# Side-chain swaps in a nanobody against a RelE/ParE family toxin

The target is a bacterial type II toxin-antitoxin system RelE/ParE family toxin.

Target sequence: MRRPTEWTNEFYLEDDGTSPVEEFLGSLDLKTRARFCWSMEQLRLRNVQAQEPLVRHLEGELWELREESRTNIYRIIYFFFTGRRIVFLHGFQKKPKRRRARSLKLPDDGI

Starting nanobody, numbered sequentially: QVQLQESGGGLVQPGGSLRLSCAASGRILRSDAMSWFRQAPGKEREFVATAFGLGGLRFYADSVQGRFTVSRDNAKNTVYLQMNSLKPEDTAVYYCAIIRADERGILYDYWGQGTQVTVSS

Backbone model:
């Protein structure tokens, strides 16, 4: 049996034709971009069946694709659209997870 | 494993054009990040352009934005770099690279041997 259609990855375009996700990816180093390229393909293959740790549901129709480098945590927000389309909206960098090491700062003496 | 071979380099006058090709020995995957780098004598290798297979996204270094166009032809397992309005500072060895994830998501990079581009009067 042959499937007539596949899921596709699409990038939201603003009125001026720019893509927030393209700009975000362009701000990353080459290896982090490559990780997102792989992750987006995994999401395309798994589609609505994708689950943690690759993706996480946020609210309503919104999901986040999760990636990281050695020191930074990154997210790209997306949703599923009609016609088997995955639409990526925007991305951002999160701060690394806080650890007890922060206690050395603080106020340093604060704990 | 993939082997990469660049071609299309040469000597060109300022303002001229060249088209570089990078042939892959195996299948180019949809998830591959296909990139061009360059290295001038005495300088570090620098990023030039990358073509994602997904969504048709392309990224360029500021120094080449608007002058260079990267493209890929998956049916031919080939990546191209169209270089227009060439300047003497574009003189370098140009390398093709693929960054690929394995089944576990671990990244590997594969490099070609490079092709010389010289922009001189």
């Amino acid at each position: 049996m042959r499937r007539p259609t596949e899921w596709t990855n699409e990038f939201y375009l603003e009125d001026d034709g720019t893509s927030p996700v393209e700009e975000f990816l362009g701000s990353l180093d080459l290896k982090t971009r490559a990780r997102f390229c792989w992750s987006m393909e995994q999401l395309r293959l798994r589609n609505v069946q994708a689950q943690e740790p690759l993706v996480r549901h946020l609210e309503g129709e919104l999901w986040e694709l999760r990636e990281e480098s050695r020191t930074n945590i990154y997210r790209i927000i997306y949703f599923f659209f009609t016609g088997r389309r995955i639409v990526f909206l925007h991305g951002f960098q999160k701060k690394p997870k806080r650890r007890r090491a922060r206690s050395l700062k603080l106020p340093d003496d604060g704990i | 494993q993939v082997q990469l071979q660049e071609s299309g380099g040469g000597l060109v006058q300022p303002g001229g054009s060249l088209r570089l090709s990078c042939a892959a020995s195996g299948r180019i995957l949809r998830s591959d990040a296909m990139s061009w780098f360059r290295q001038a004598p005495g300088k570090e290798r620098e990023f030039v352009a990358t073509a994602f297979g997904l969504g048709g996204l392309r990224f360029y270094a500021d120094s080449v934005q608007g002058r260079f166009t990267v493209s890929r032809d998956n049916a031919k397992n080939t990546v191209y770099l169209q270089m227009n309005s060439l300047k003497p500072e574009d003189t370098a060895v140009y390398y093709c690279a693929i960054i690929r994830a394995d089944e576990r998501g671990i990244l590997y990079d594969y490099w070609g041997q490079g092709t010389q581009v010289t922009v001189s009067s």

All structures and binding changes here are computed predictions, not experimental observations.

## L54I

Mutant L54I gives a predicted affinity gain. In the binder's CDR2, Leu54 lies against the target's helical residues Cys37, Met40 and Glu41. Ile54 keeps these contacts and also reaches target Asn9 on a strand, while binder Arg30 stops packing on target Arg44. Branching nearer the backbone may fit this spot better. This becomes the best design so far.

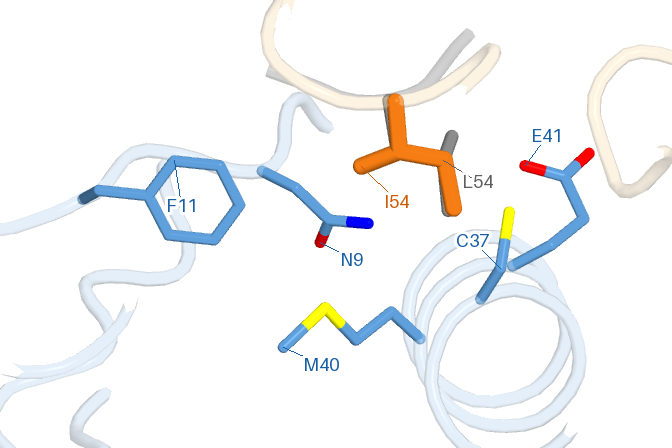
L54I near target Asn9, Cys37, Met40 and Glu41, with the old side chain gray, the new one orange and target residues blue. Here and below, any dashes link polar atoms that lie close in one sampled model; the discussion ignores those that don't recur across predictions.

## S35Y

Applied to this binder, S35Y is predicted to be detrimental to binding. Ser35 in CDR1 only grazes target Leu30, whereas tyrosine packs against it and hydrogen-bonds to its backbone. Despite this and other added packing, the ring may be too bulky here, and binder Arg30 loses its salt bridge to target Glu41. Ser35 stays.

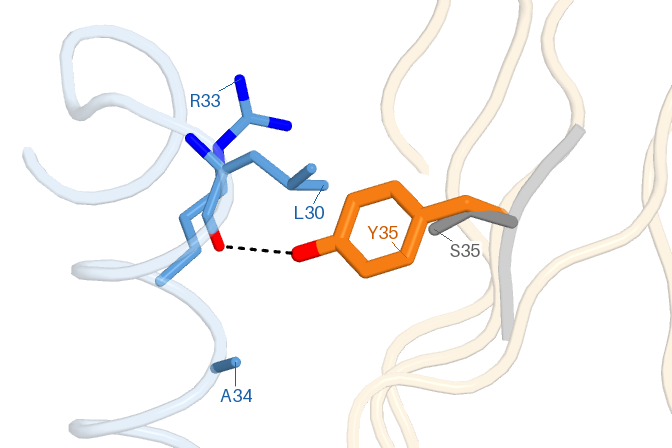
S35Y with target Leu30, Arg33 and Ala34.

## A33K

What A33K does is sharply reduce predicted binding. Ala33 in CDR1 makes slight contact with target Ala34, and with lysine the complex has no reliable pose. A long, positive side chain probably finds little room against a helix that already carries positive charges. The swap is dropped.

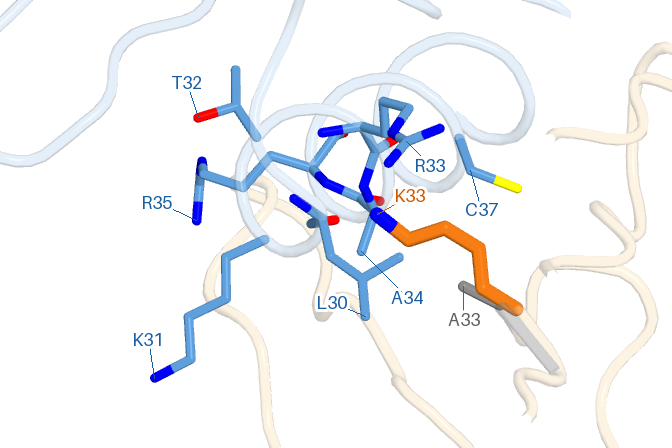
A33K laid onto the earlier design's pose, with target Lys31, Arg33, Ala34 and Arg35.

## F59L

Mutant F59L shows a predicted affinity loss. Phe59 in CDR2 rests on target Leu25, Gly26 and Arg33. Leucine touches all of them and adds target Glu22, so lost partners do not explain the result. A flat ring may cover the glycine and the arginine side chain better. Phe59 is retained.

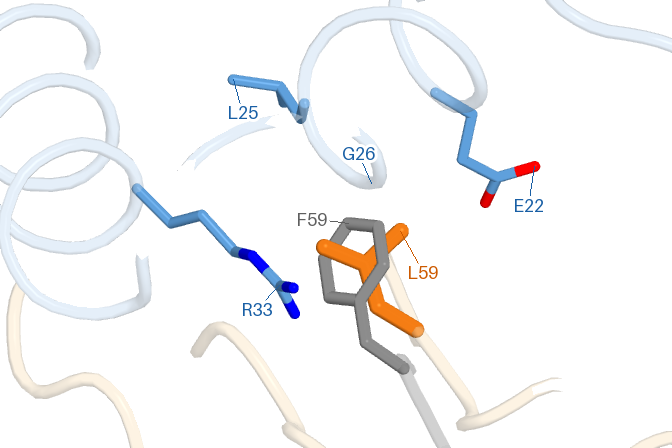
F59L with target Glu22, Leu25, Gly26 and Arg33.

## R30E

R30E is predicted to weaken binding. Arg30 in CDR1 forms salt bridges with target Glu6 and Glu41, although it sits near the like charge of target Arg44. Glutamate loses the bridges and only brushes target Cys37 and Glu41. Pairing with the acids seems to matter more than relieving the repulsion, and the swap is discarded.

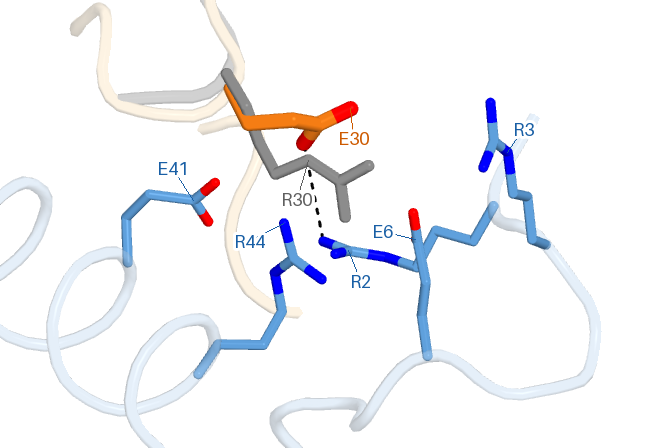
R30E with target Glu6, Glu41 and Arg44.

## R30K

The effect of R30K is to reduce predicted binding. Lysine preserves the positive charge but loses the salt bridges and the packing on target Glu41, while remaining close to target Arg44. Charge alone appears insufficient, with arginine's reach and broad guanidinium group probably also needed. Arg30 stays.

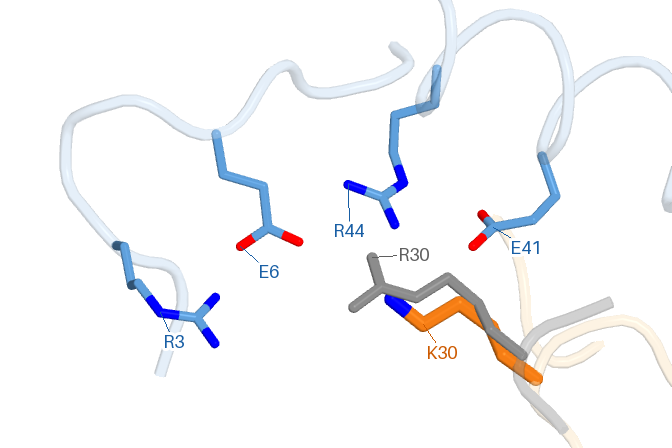
R30K with target Glu6, Glu41 and Arg44.

## I54E

Mutant I54E leaves predicted affinity about level. Glutamate gives up isoleucine's packing on target Cys37, Met40 and Glu41, and puts a negative charge near Glu41. It still packs on target Asn9 and adds a hydrogen bond to that backbone, which may offset the losses. Ile54 is kept.

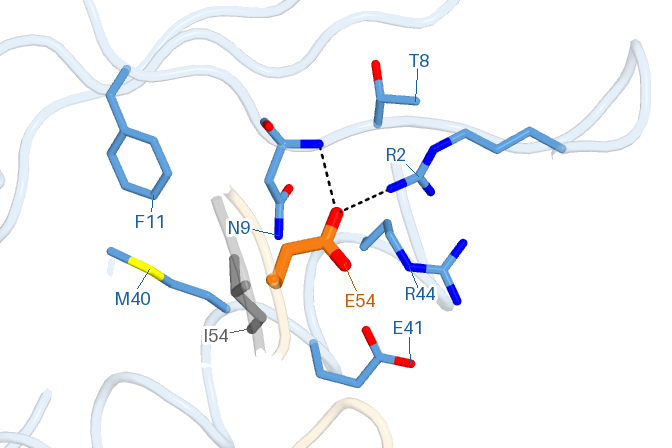
I54E with target Asn9, Met40 and Glu41.

## D109E

In this binder, D109E is predicted to benefit binding. Asp109 in CDR3 has no lasting target contact, while the longer glutamate just reaches target Lys31, a complementary charge. Elsewhere, the backbone of binder Ala101 gains a hydrogen bond to target Trp38, and binder Ser31 shifts from target Glu41 to Cys37. The benefit may therefore be partly indirect. The best design so far now carries L54I and D109E.

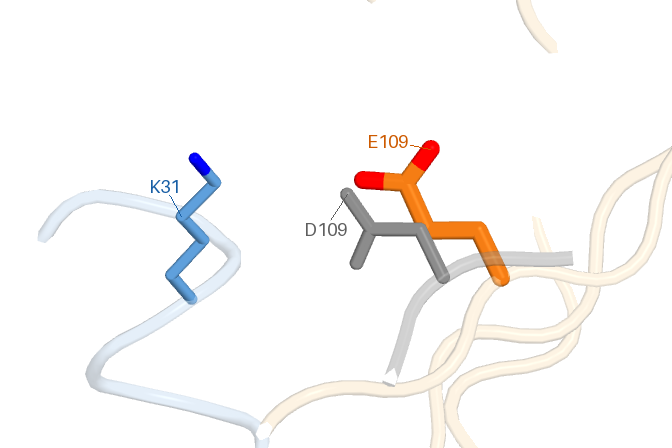
D109E with target Lys31.

## A101V

A101V leaves predicted binding much as it was. Ala101 in CDR3 sits against target Arg35 and Trp38. Valine adds packing on target Ala34, and binder Glu109 forms a salt bridge with target Lys31. However, the backbone hydrogen bond to Trp38 disappears, as does binder Glu103's contact with it. The changes seem to cancel, and Ala101 stays.

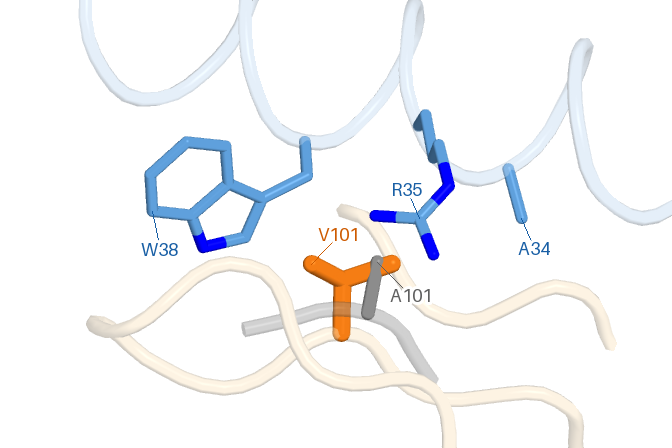
A101V with target Ala34, Arg35 and Trp38.

## R58Y

Mutant R58Y brings a predicted affinity loss. Arg58 in CDR2 has no persistent target contact, and tyrosine merely grazes target Glu22. Binder Phe52 loses contact with target Ala34, and binder Ala101 loses its hydrogen bond to target Trp38. This suggests an indirect cost through the seating of the loops. The swap is dropped.

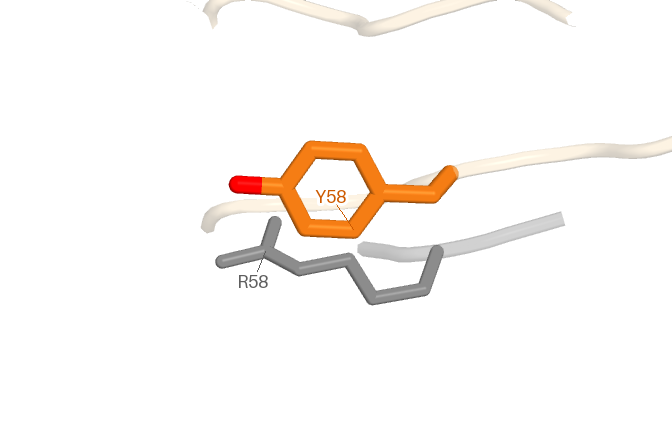
R58Y, with no target residue close enough to be drawn.

## S35Y on the L54I/D109E design

Applied to this design, S35Y is predicted to be severely detrimental. Serine's light touch on target Leu30 gives way to a complex that cannot be placed with confidence. As before, crowding by the ring is a plausible cause, and Ser35 remains.

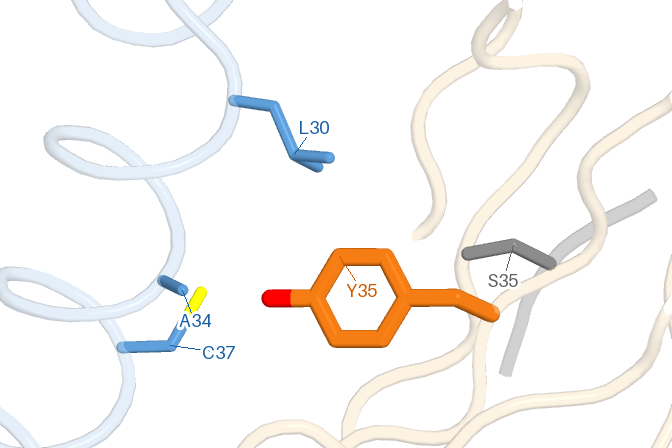
S35Y with target Leu30, Ala34 and Cys37.

## S31D

S31D cuts predicted binding steeply. Ser31 in CDR1 nestles against target Cys37 and Trp38, and the aspartate mutant has no dependable pose. A larger side chain may not fit, and its negative charge would lie near target Glu41. It is not carried forward.

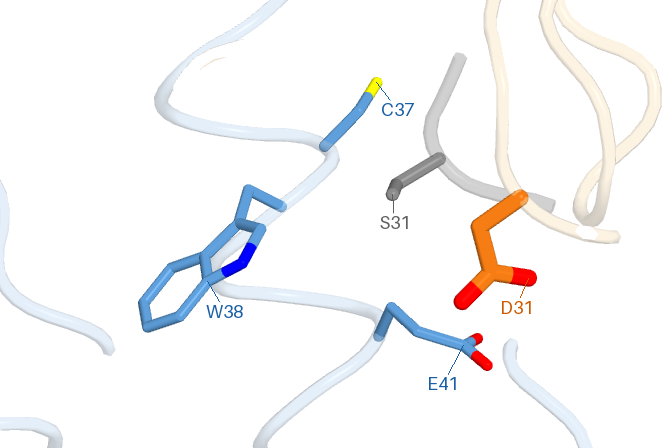
S31D laid onto the earlier design's pose, with target Cys37, Trp38 and Glu41.

## R30I

Mutant R30I lowers predicted affinity. Isoleucine still packs on target Glu41 but cannot replace arginine's salt bridge to target Glu6, and it loses the packing on target Arg44. Binder Ala101 also loses its hydrogen bond to target Trp38. Like the other swaps here, this suggests that the salt bridging is valuable. Arg30 stays.

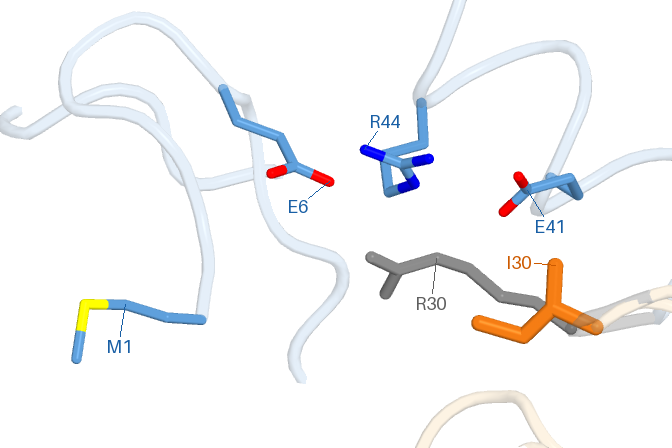
R30I with target Glu6, Glu41 and Arg44.

## I99L

I99L is predicted to be roughly neutral for binding. Ile99 in CDR3 packs on target Leu30, and leucine moves that contact to target Ala34. Meanwhile, binder Thr50 leaves Leu30 and binder Ala33 replaces Phe52 against Ala34. Either aliphatic shape seems to suit this nonpolar patch, and Ile99 is retained.

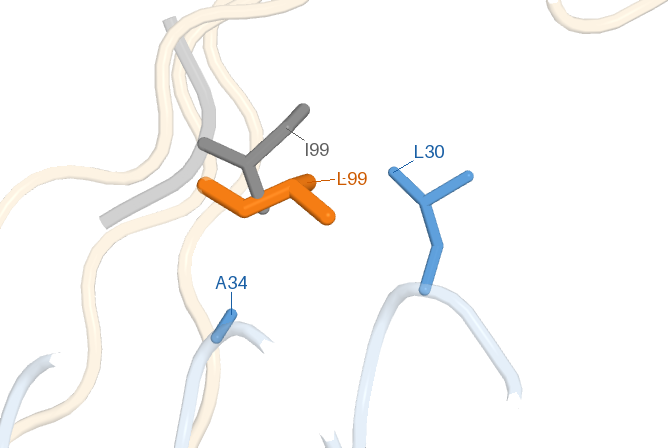
I99L with target Leu30 and Ala34.

## S35I

What S35I does is greatly reduce predicted binding. Isoleucine packs on target Leu30 where serine scarcely reached it, but binder Thr50 loses that contact and binder Phe52 loses target Ala34. Together with the tyrosine mutants, this suggests that bulk here disturbs the surrounding fit. The swap is discarded.

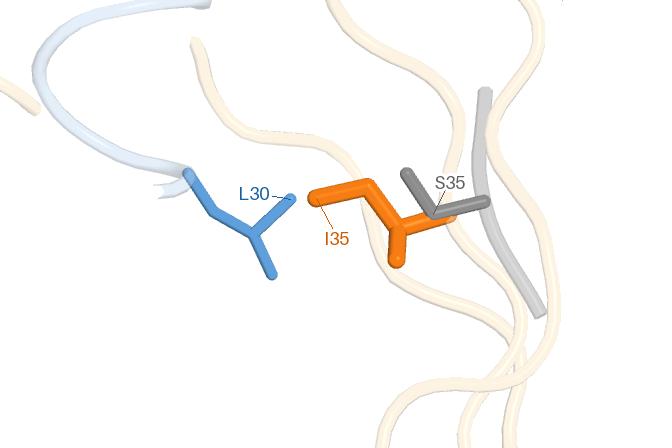
S35I with target Leu30.

## S31T

Mutant S31T shows a large predicted affinity loss. Threonine keeps serine's contact with target Trp38 but trades target Cys37 for Glu41. Binder Ala101 loses its packing on target Arg35 and its hydrogen bond to Trp38, although binder Glu109 gains a salt bridge to target Lys31. With aspartate also disfavored, even a little extra bulk may be too much. Ser31 stays.

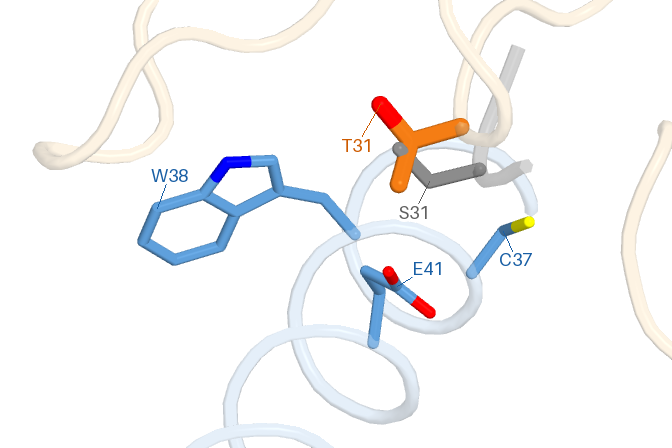
S31T with target Cys37, Trp38 and Glu41.

## G55L

Applied to this binder, G55L is predicted to be beneficial. Gly55 in CDR2 hardly reaches target Phe11, whereas leucine lies along the target strand at Asn9, Glu10 and Phe11, probably filling unused space. Binder Glu109 also gains a salt bridge to target Lys31. These gains appear to outweigh losses elsewhere, including binder Ala101's hydrogen bond to target Trp38. G55L joins L54I and D109E in the best design so far.

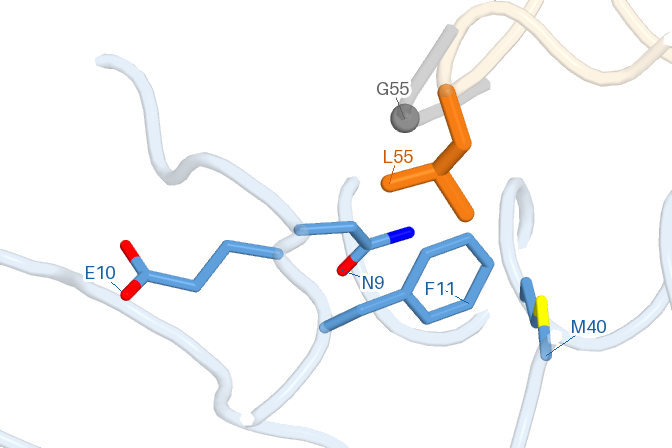
G55L with target Asn9, Glu10, Phe11 and Met40.

## F59L on the L54I/G55L/D109E design

Here F59L strongly reduces predicted binding. Replacing the ring that covers target Leu25, Gly26 and Arg33 leaves no trustworthy pose. The loss is larger than before and again suggests that leucine cannot stand in for the flat aromatic surface. Phe59 is kept.

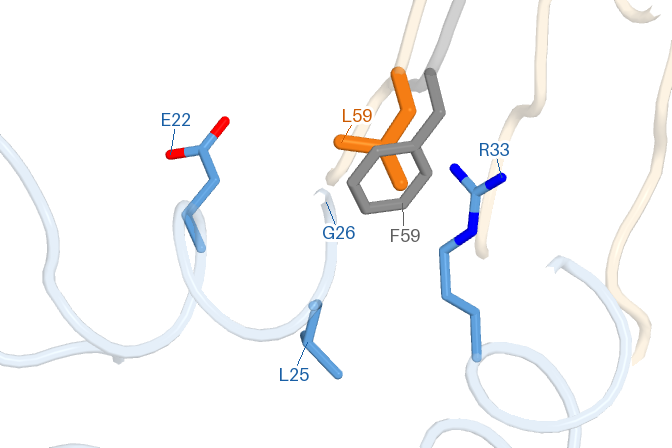
F59L with target Glu22, Leu25, Gly26 and Arg33.

## L29Y

Mutant L29Y has about the same predicted affinity as the best design so far. Neither leucine nor tyrosine at this CDR1 position makes steady contact with the target, which probably explains the indifference. Leu29 stays.

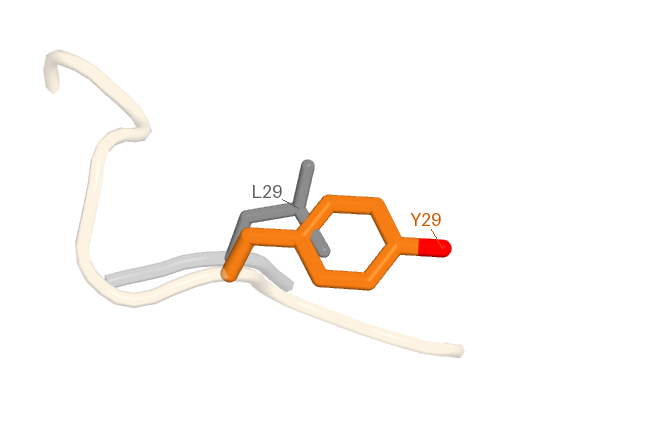
L29Y, with no target residue near enough to be drawn.

## The final design and the target's preferences

The best design overall carries L54I, G55L and D109E. It has a confidently modelled interface and is predicted to bind far better than the starting nanobody.

Final sequence: QVQLQESGGGLVQPGGSLRLSCAASGRILRSDAMSWFRQAPGKEREFVATAFGILGLRFYADSVQGRFTVSRDNAKNTVYLQMNSLKPEDTAVYYCAIIRADERGILYEYWGQGTQVTVSS

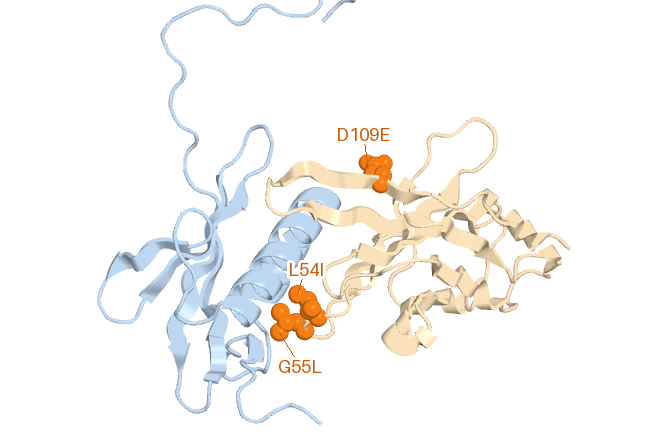
The whole final complex, with the target pale blue, the binder pale orange and side chains that differ from the start as orange spheres.

The predictions favor broad nonpolar coverage of the target's helices and adjacent strand. In the binder's CDR2, that means an aromatic Phe59 over target Leu25, Gly26 and Arg33, Ile54 against target Cys37 and Met40, and Leu55 along target Asn9 to Phe11. Glutamate at 54 and leucine at 99 are tolerated without gain. Binder Phe37, Phe47, Thr50 and Ile99 surround target Leu30, while binder Phe52, Leu57 and Leu107 add further packing. Of these, only Ile99 is tested by a swap.

The favored charges are long side chains that can reach their partners: binder Arg30 for target Glu41 or Glu6, and binder Glu109 for target Lys31. Binder positions 31, 33 and 35 do best with their small serine or alanine. The predictions advise against enlarging these positions, replacing Arg30, exchanging Phe59 for leucine or putting tyrosine at 58, even when a swap adds a contact.